Student: Which surface of the target does this minibinder cover?

Tutor: A mostly helical patch on a STAS/SEC14 domain-containing protein from Paludibacter propionicigenes, where leucines and an isoleucine lie among charged and polar side chains. Every structure and effect here comes from a prediction model, and none is measured.

Student: The target sequence is: MEYSYSVNDISQTIIVVIVGEVTAANFEKLDIEICLLALNLHYKIIFDFSQTTITISMGEAYFWFANHLDKINLLFRRIPTAHIANDKNENFFHFVETTWNNHGIITKMFKDLEAASNWVERF

The starting binder, 88 residues long, is: MEKYSDDEIEEEALEAVMLLSKLKNSPKLKERKNEGFLKEFFDLDLSEVFFALFDNVEKAKKNGDDLDAVYEKASEFKKELEEIEAEQ

Computed backbone of the complex, before any changes:
Amino acid sequence: MEYSYSVNDISQTIIVVIVGEVTAANFEKLDIEICLLALNLHYKIIFDFSQTTITISMGEAYFWFANHLDKINLLFRRIPTAHIANDKNENFFHFVETTWNNHGIITKMFKDLEAASNWVERF
Amino acid sequence: MEKYSDDEIEEEALEAVMLLSKLKNSPKLKERKNEGFLKEFFDLDLSEVFFALFDNVEKAKKNGDDLDAVYEKASEFKKELEEIEAEQ
Repeated sequence: MEYSYSVNDISQTIIVVIVGEVTAANFEKLDIEICLLALNLHYKIIFDFSQTTITISMGEAYFWFANHLDKINLLFRRIPTAHIANDKNENFFHFVETTWNNHGIITKMFKDLEAASNWVERF
Repeated sequence: MEKYSDDEIEEEALEAVMLLSKLKNSPKLKERKNEGFLKEFFDLDLSEVFFALFDNVEKAKKNGDDLDAVYEKASEFKKELEEIEAEQ
């Protein structure tokens, strides 16, 4: 997995482009590193996963969430977050949206950057 | 009676990791890498530091340990980082 990010001070948004294979371990590391930056800036996040392969099974995703809920909530409860998915990984990001929303995290899945940008700008 | 609530302990730990993230590329941080609490965390990435601090909170809660001591450790780490921030 490789990623790069840009910071847009006008929209107060961090845009992260991720490429390659996403495992539970590197997803967790990415979330923490970017969310800490967003917390320090008081910015929103767009994660662009449209060029990734998610190798996390739905059973593994459920187990990962059950073990990390309190920490994910602490990080993201203040940070509106958009995830851009592709057709192959949308089930994973729908699971993330549903489970994070059920715990009061402001997040939504999108299929393109324009839609994600319009949504995060409302916060 | 305890001085600090669970929320205060978690917030202090989070603030310490946020400040470390802010200073991660600071030459002053590298100069002081063997001092105080920095030597425990210098070679760890941010996710490892985050989990190390929060695992201490969770273990103390589970075992009934002194949570004020956990807060004070996080606070001293944050104070060391604040000193570095002031130097740059």

What does the binder substitution p.Glu58Met do?

Tutor: Glu58, in the binder's helix 4, only grazes target Lys71. The mutant is predicted to weaken binding relative to the parent, meaning the best design so far, which changes only when a mutant improves on it. Met58 rests against target Asp70, and binder Lys22 gains a contact with target Asn40. These gains may not make up for losing a negative charge near Lys71.

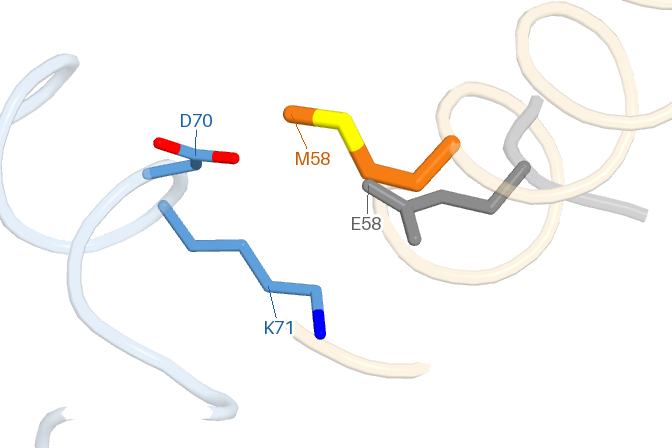
Binder p.Glu58Met beside target Asp70 and Lys71, with the old side chain gray, the new one orange and target residues blue. The close-ups each come from a single predicted structure, whose polar contacts are dashed; some don't hold up in repeat predictions, and the text doesn't count them.

Student: What about p.Phe54Tyr?

Tutor: Phe54, also in helix 4, lies against target Lys71 and Leu74. Adding the hydroxyl is predicted to weaken binding greatly. Tyr54 touches the same residues, so the contacts do not explain the loss. Perhaps the polar group is poorly accommodated where the ring sits in this parent.

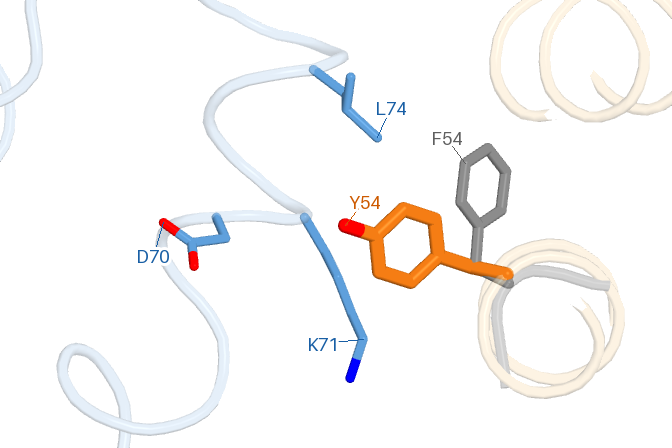
Binder p.Phe54Tyr with target Asp70, Lys71 and Leu74.

Student: And p.Asp45Glu?

Tutor: Asp45 sits in a binder loop and forms a salt bridge with target Lys29. Predicted binding is essentially unchanged. Glu45 keeps the bridge and leans on Lys29, but also comes near the like charge of target Glu33, so gain and cost may cancel.

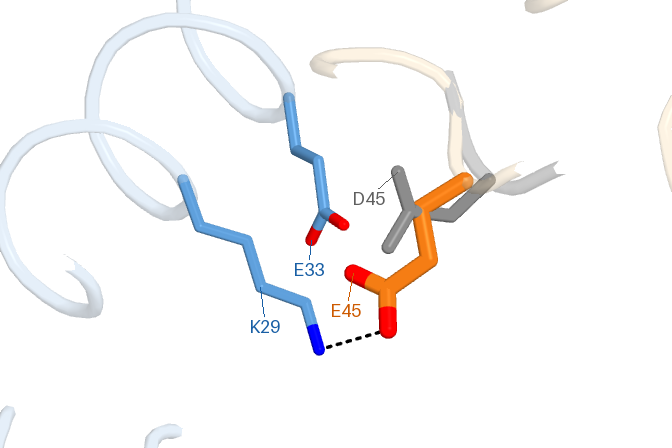
Binder p.Asp45Glu with target Lys29 and Glu33.

Student: How does p.Ser47Phe fare?

Tutor: Ser47, in helix 4, sits against target Lys29 and Ile32. Phenylalanine here is predicted to weaken binding. It retains those neighbors and reaches target Glu28 too. A bulky nonpolar ring may crowd this spot or screen the charged residues from water.

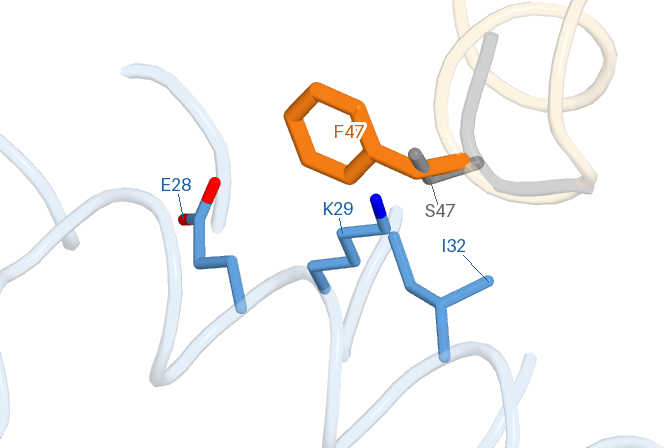
Binder p.Ser47Phe with target Glu28, Lys29 and Ile32.

Student: What happens with p.Glu58Val?

Tutor: This replaces the glutamate that brushes target Lys71, and it is predicted to weaken binding. Val58 makes no lasting contact with the target. Since methionine and valine both do worse, the glutamate probably offers something, perhaps attraction to the lysine at a distance or a better fit with the surrounding water.

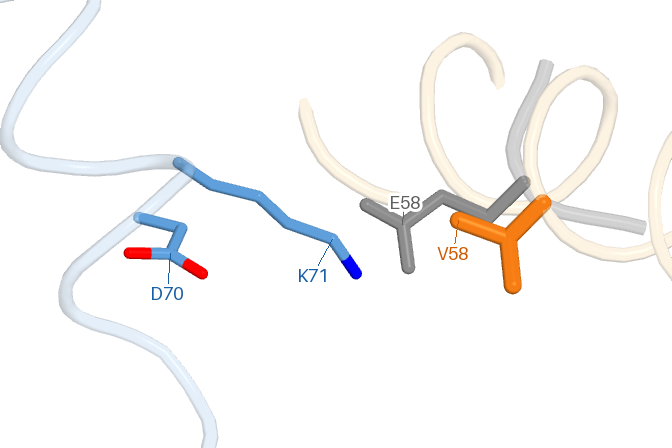
Binder p.Glu58Val with target Asp70 and Lys71.

Student: And p.Leu46Phe?

Tutor: Leu46, in helix 4, meets target Leu36. The prediction is that this substitution weakens binding. Phe46 still meets Leu36 but finds no new partner, and a flat, rigid ring may fit there less well than a branched chain.

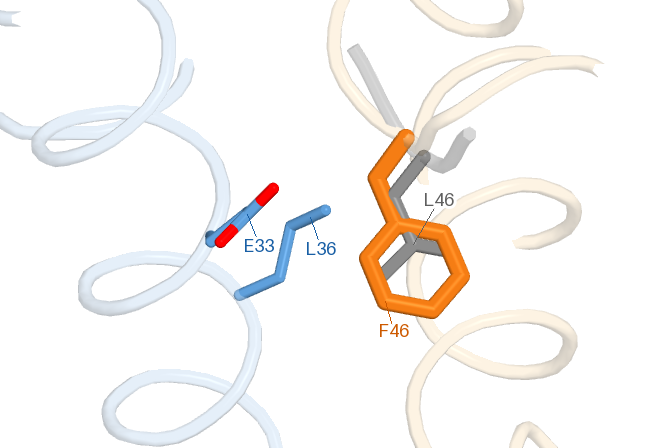
Binder p.Leu46Phe with target Glu33 and Leu36.

Student: What does p.Phe51Leu do?

Tutor: Phe51, in helix 4, contacts target Glu28, Ile32, His68 and Lys71. Leucine is predicted to strengthen binding, so this mutant becomes the parent. Leu51 keeps all those partners except His68, while binder Ser21 and Leu46 ease away from target Leu36. The improvement comes despite lost contacts, possibly because a smaller side chain lets the helix settle more comfortably.

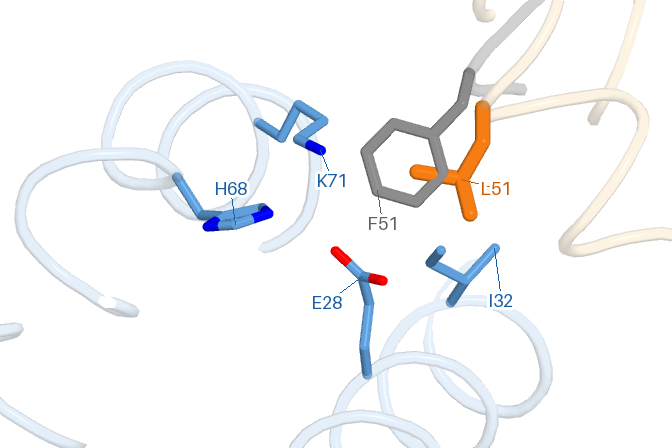
Binder p.Phe51Leu with target Glu28, Ile32, His68 and Lys71.

Student: With Leu51 carried forward, what about p.Phe50Met?

Tutor: In this parent, Phe50 of helix 4 nestles among target Ile32, Lys71, Leu74 and Leu75. The mutant is predicted to weaken binding sharply. Met50 holds on to only Ile32 and Leu75. Binder Leu14 also loses target Leu39, and binder Leu51 loses Ile32. The ring seems to fill a hydrophobic site in a way that keeps other side chains seated.

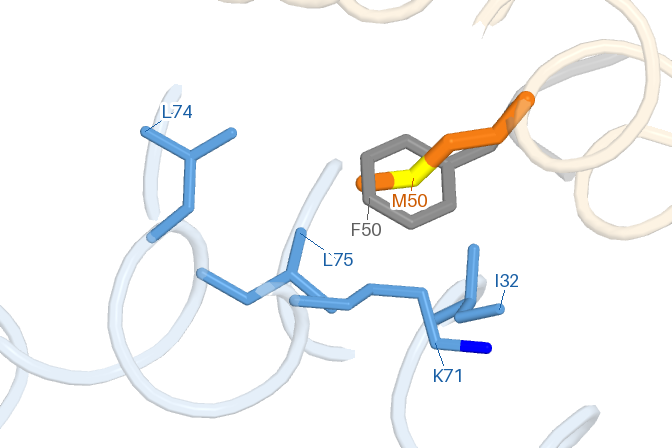
Binder p.Phe50Met with target Ile32, Lys71, Leu74 and Leu75.

Student: How about p.Lys22Arg?

Tutor: Lys22, in the binder's helix 1, hardly reaches target Asn40. The substitution is predicted to leave binding about where it is, so lysine stays. Arg22 lies against Asn40 and hydrogen bonds to it, but such a bond may earn little when water can serve both partners equally well.

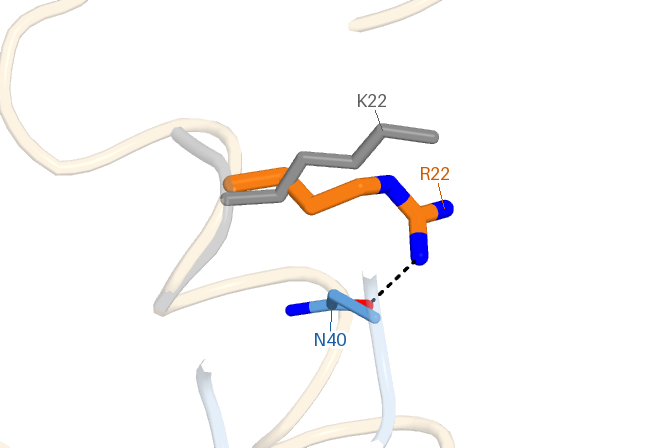
Binder p.Lys22Arg with target Asn40.

Student: And p.Met18Tyr?

Tutor: Met18, in helix 1, rests on target Leu39 and Asn40 and makes a backbone hydrogen bond to Asn40. Tyrosine is predicted to weaken binding greatly. The mutant cannot be placed reliably on the target, so its contacts are unknown. A stiff ring may be unable to follow a surface that flexible methionine can.

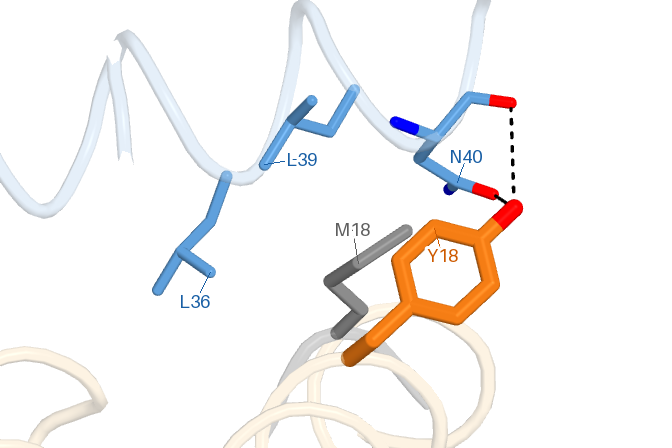
Binder p.Met18Tyr with target Leu36, Leu39 and Asn40.

Student: What comes of p.Leu46Arg?

Tutor: Leu46 now only skims target Ile32 and Leu36. Arginine is predicted to weaken binding by a wide margin. Arg46 has just a glancing contact with Leu36, a difference too small to explain the result. A charge beside hydrophobic residues may be costly, or leucine may support the binder's own fold. With phenylalanine also disfavored, both shape and chemistry seem to count.

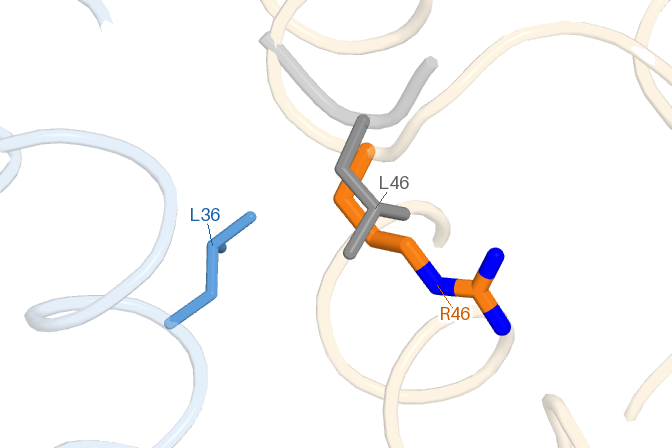
Binder p.Leu46Arg with target Leu36.

Student: What about p.Leu14Phe?

Tutor: Leu14, in helix 1, touches target Leu39 and Leu74, linking the two stretches of the target that form the site. This mutant is predicted to weaken binding severely. No trustworthy arrangement of the complex emerges, so I can only infer that the ring is too large or too flat for the space.

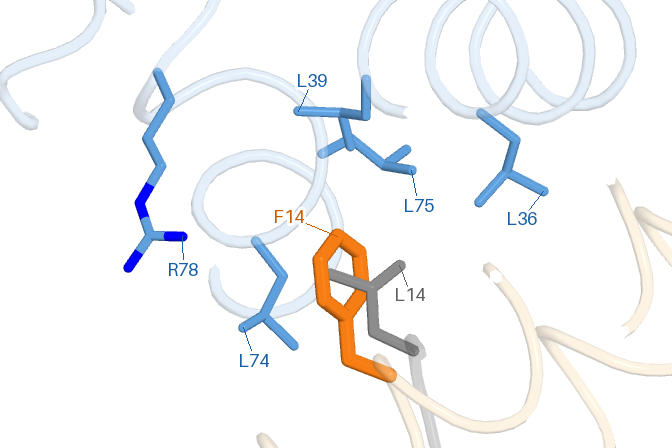
Binder p.Leu14Phe with target Leu36, Leu39, Leu74, Leu75 and Arg78.

Student: How does p.Phe54Tyr behave in the parent that has Leu51?

Tutor: Here Phe54 contacts target Asp70, Lys71 and Leu74. Binding is predicted to stay about the same, and tyrosine is not kept. Tyr54 loses Asp70, remains against Lys71 and Leu74, and hydrogen bonds to the backbone of Lys71. The earlier parent differs only at binder position 51, so Leu51 may let the hydroxyl find a partner. A substitution's effect can depend on its neighbors.

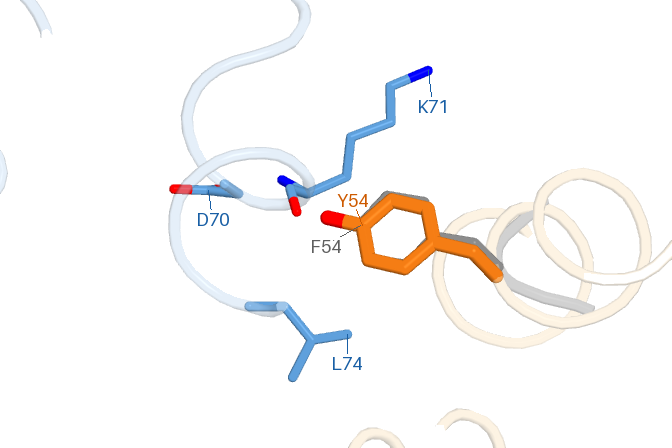
Binder p.Phe54Tyr with target Asp70, Lys71 and Leu74.

Student: And p.Phe54Lys?

Tutor: That removes the ring lying on target Asp70, Lys71 and Leu74. It is predicted to weaken binding drastically, and the modelled complex is too uncertain to read contacts from. Lysine could in principle pair with Asp70, but it offers Leu74 less nonpolar surface and may be repelled by Lys71.

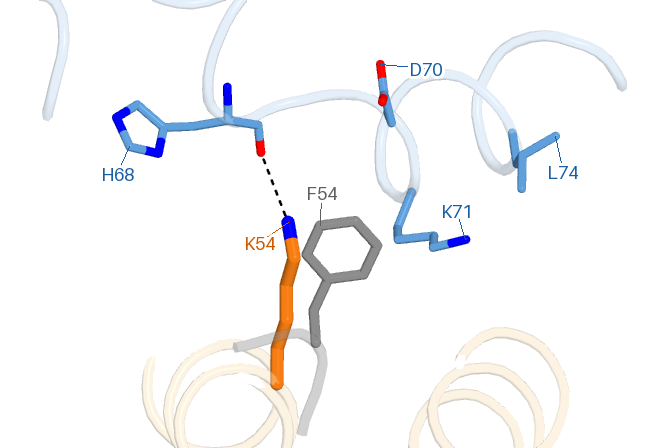
Binder p.Phe54Lys with target His68, Asp70, Lys71 and Leu74.

Student: What does p.Asp45Gly do?

Tutor: Asp45 forms its salt bridge with target Lys29 while sitting near the negative charge of target Glu33. The prediction shows no real change in binding, so aspartate remains. Gly45 has no persistent target contact. Attraction and repulsion may vanish together, and with glutamate also neutral, this bridge appears dispensable.

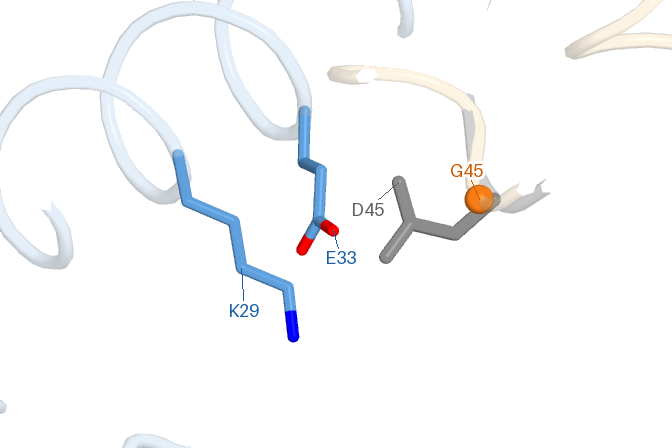
Binder p.Asp45Gly with target Lys29 and Glu33.

Student: How does p.Phe54Trp fare?

Tutor: The parent still has Phe54 against target Asp70, Lys71 and Leu74. Tryptophan is predicted to strengthen binding, making this mutant the new parent. Trp54 has the same partners, and its broader ring probably covers Leu74 and the nonpolar stem of Lys71 more fully. That would fit the lack of gain from tyrosine, which adds only a hydroxyl, and the loss with lysine.

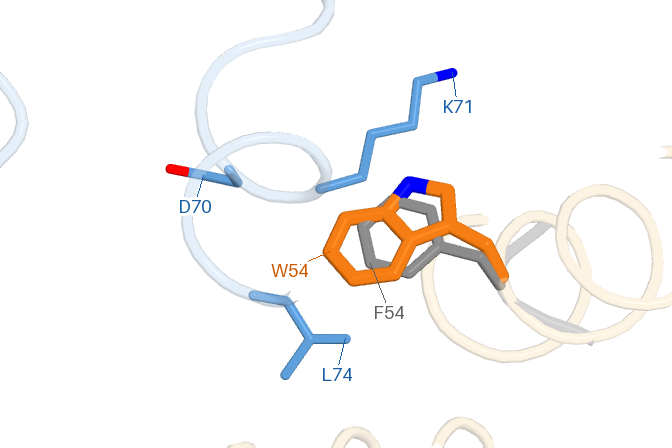
Binder p.Phe54Trp with target Asp70, Lys71 and Leu74.

Student: With Leu51 and Trp54 in place, what about p.Phe50Trp?

Tutor: Phe50 sits among target Ile32, Lys71, Leu74 and Leu75. Enlarging it is predicted to weaken binding greatly. Trp50 loses Lys71, and in helix 1 binder Glu10 parts from target Leu74, as does binder Leu14 from target Leu39. The larger ring may prop the binder away from the surface. Given the methionine result, this site seems closely matched to phenylalanine.

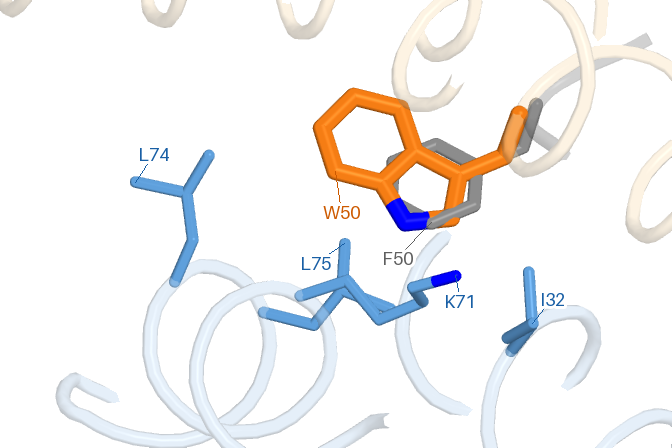
Binder p.Phe50Trp with target Ile32, Lys71, Leu74 and Leu75.

Student: Which design is best overall?

Tutor: The one carrying p.Phe51Leu and p.Phe54Trp. Together they are predicted to strengthen binding greatly over the start, and the interface is modelled with confidence. Its sequence is: MEKYSDDEIEEEALEAVMLLSKLKNSPKLKERKNEGFLKEFFDLDLSEVFLALWDNVEKAKKNGDDLDAVYEKASEFKKELEEIEAEQ

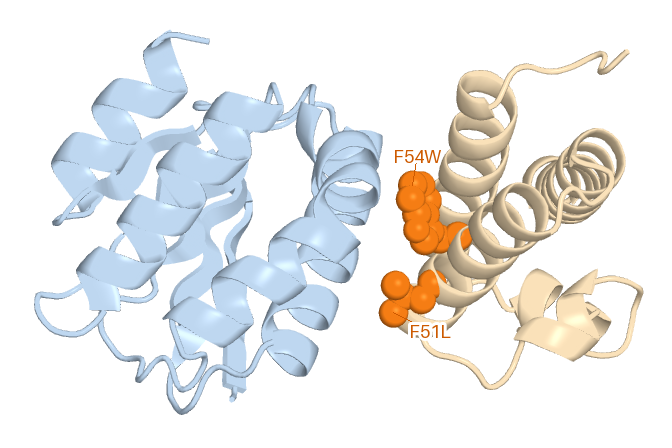
The whole final complex, with the target pale blue, the binder pale orange, and the side chains from p.Phe51Leu and p.Phe54Trp as orange spheres.

Student: So what does this target want from a binder?

Tutor: The predictions favor nonpolar side chains, each sized to its own site. On binder helix 4, that means Phe50 among target Ile32, Lys71, Leu74 and Leu75, leucine in preference to phenylalanine at position 51, and a broad aromatic ring, Trp54, over target Asp70, Lys71 and Leu74. On helix 1, they favor Leu14 between target Leu39 and Leu74, and flexible Met18 against target Leu39 and Asn40.

They also favor keeping binder Leu46, small Ser47 and acidic Glu58, although Leu46 and Glu58 make only light contact. Binder positions 22 and 45 tolerate the substitutions tried without benefiting. Binder Glu11 forms salt bridges with target Arg77 and Arg78, but no mutant tests their worth.

The predictions argue against aromatic rings at binder positions 14, 18, 46 and 47, positive charge at 46 or 54, nonpolar residues at 58, and either methionine or tryptophan at 50. Tyrosine at 54 is neutral at best. Across this surface, they favor a good fit over simply adding bulk or contacts.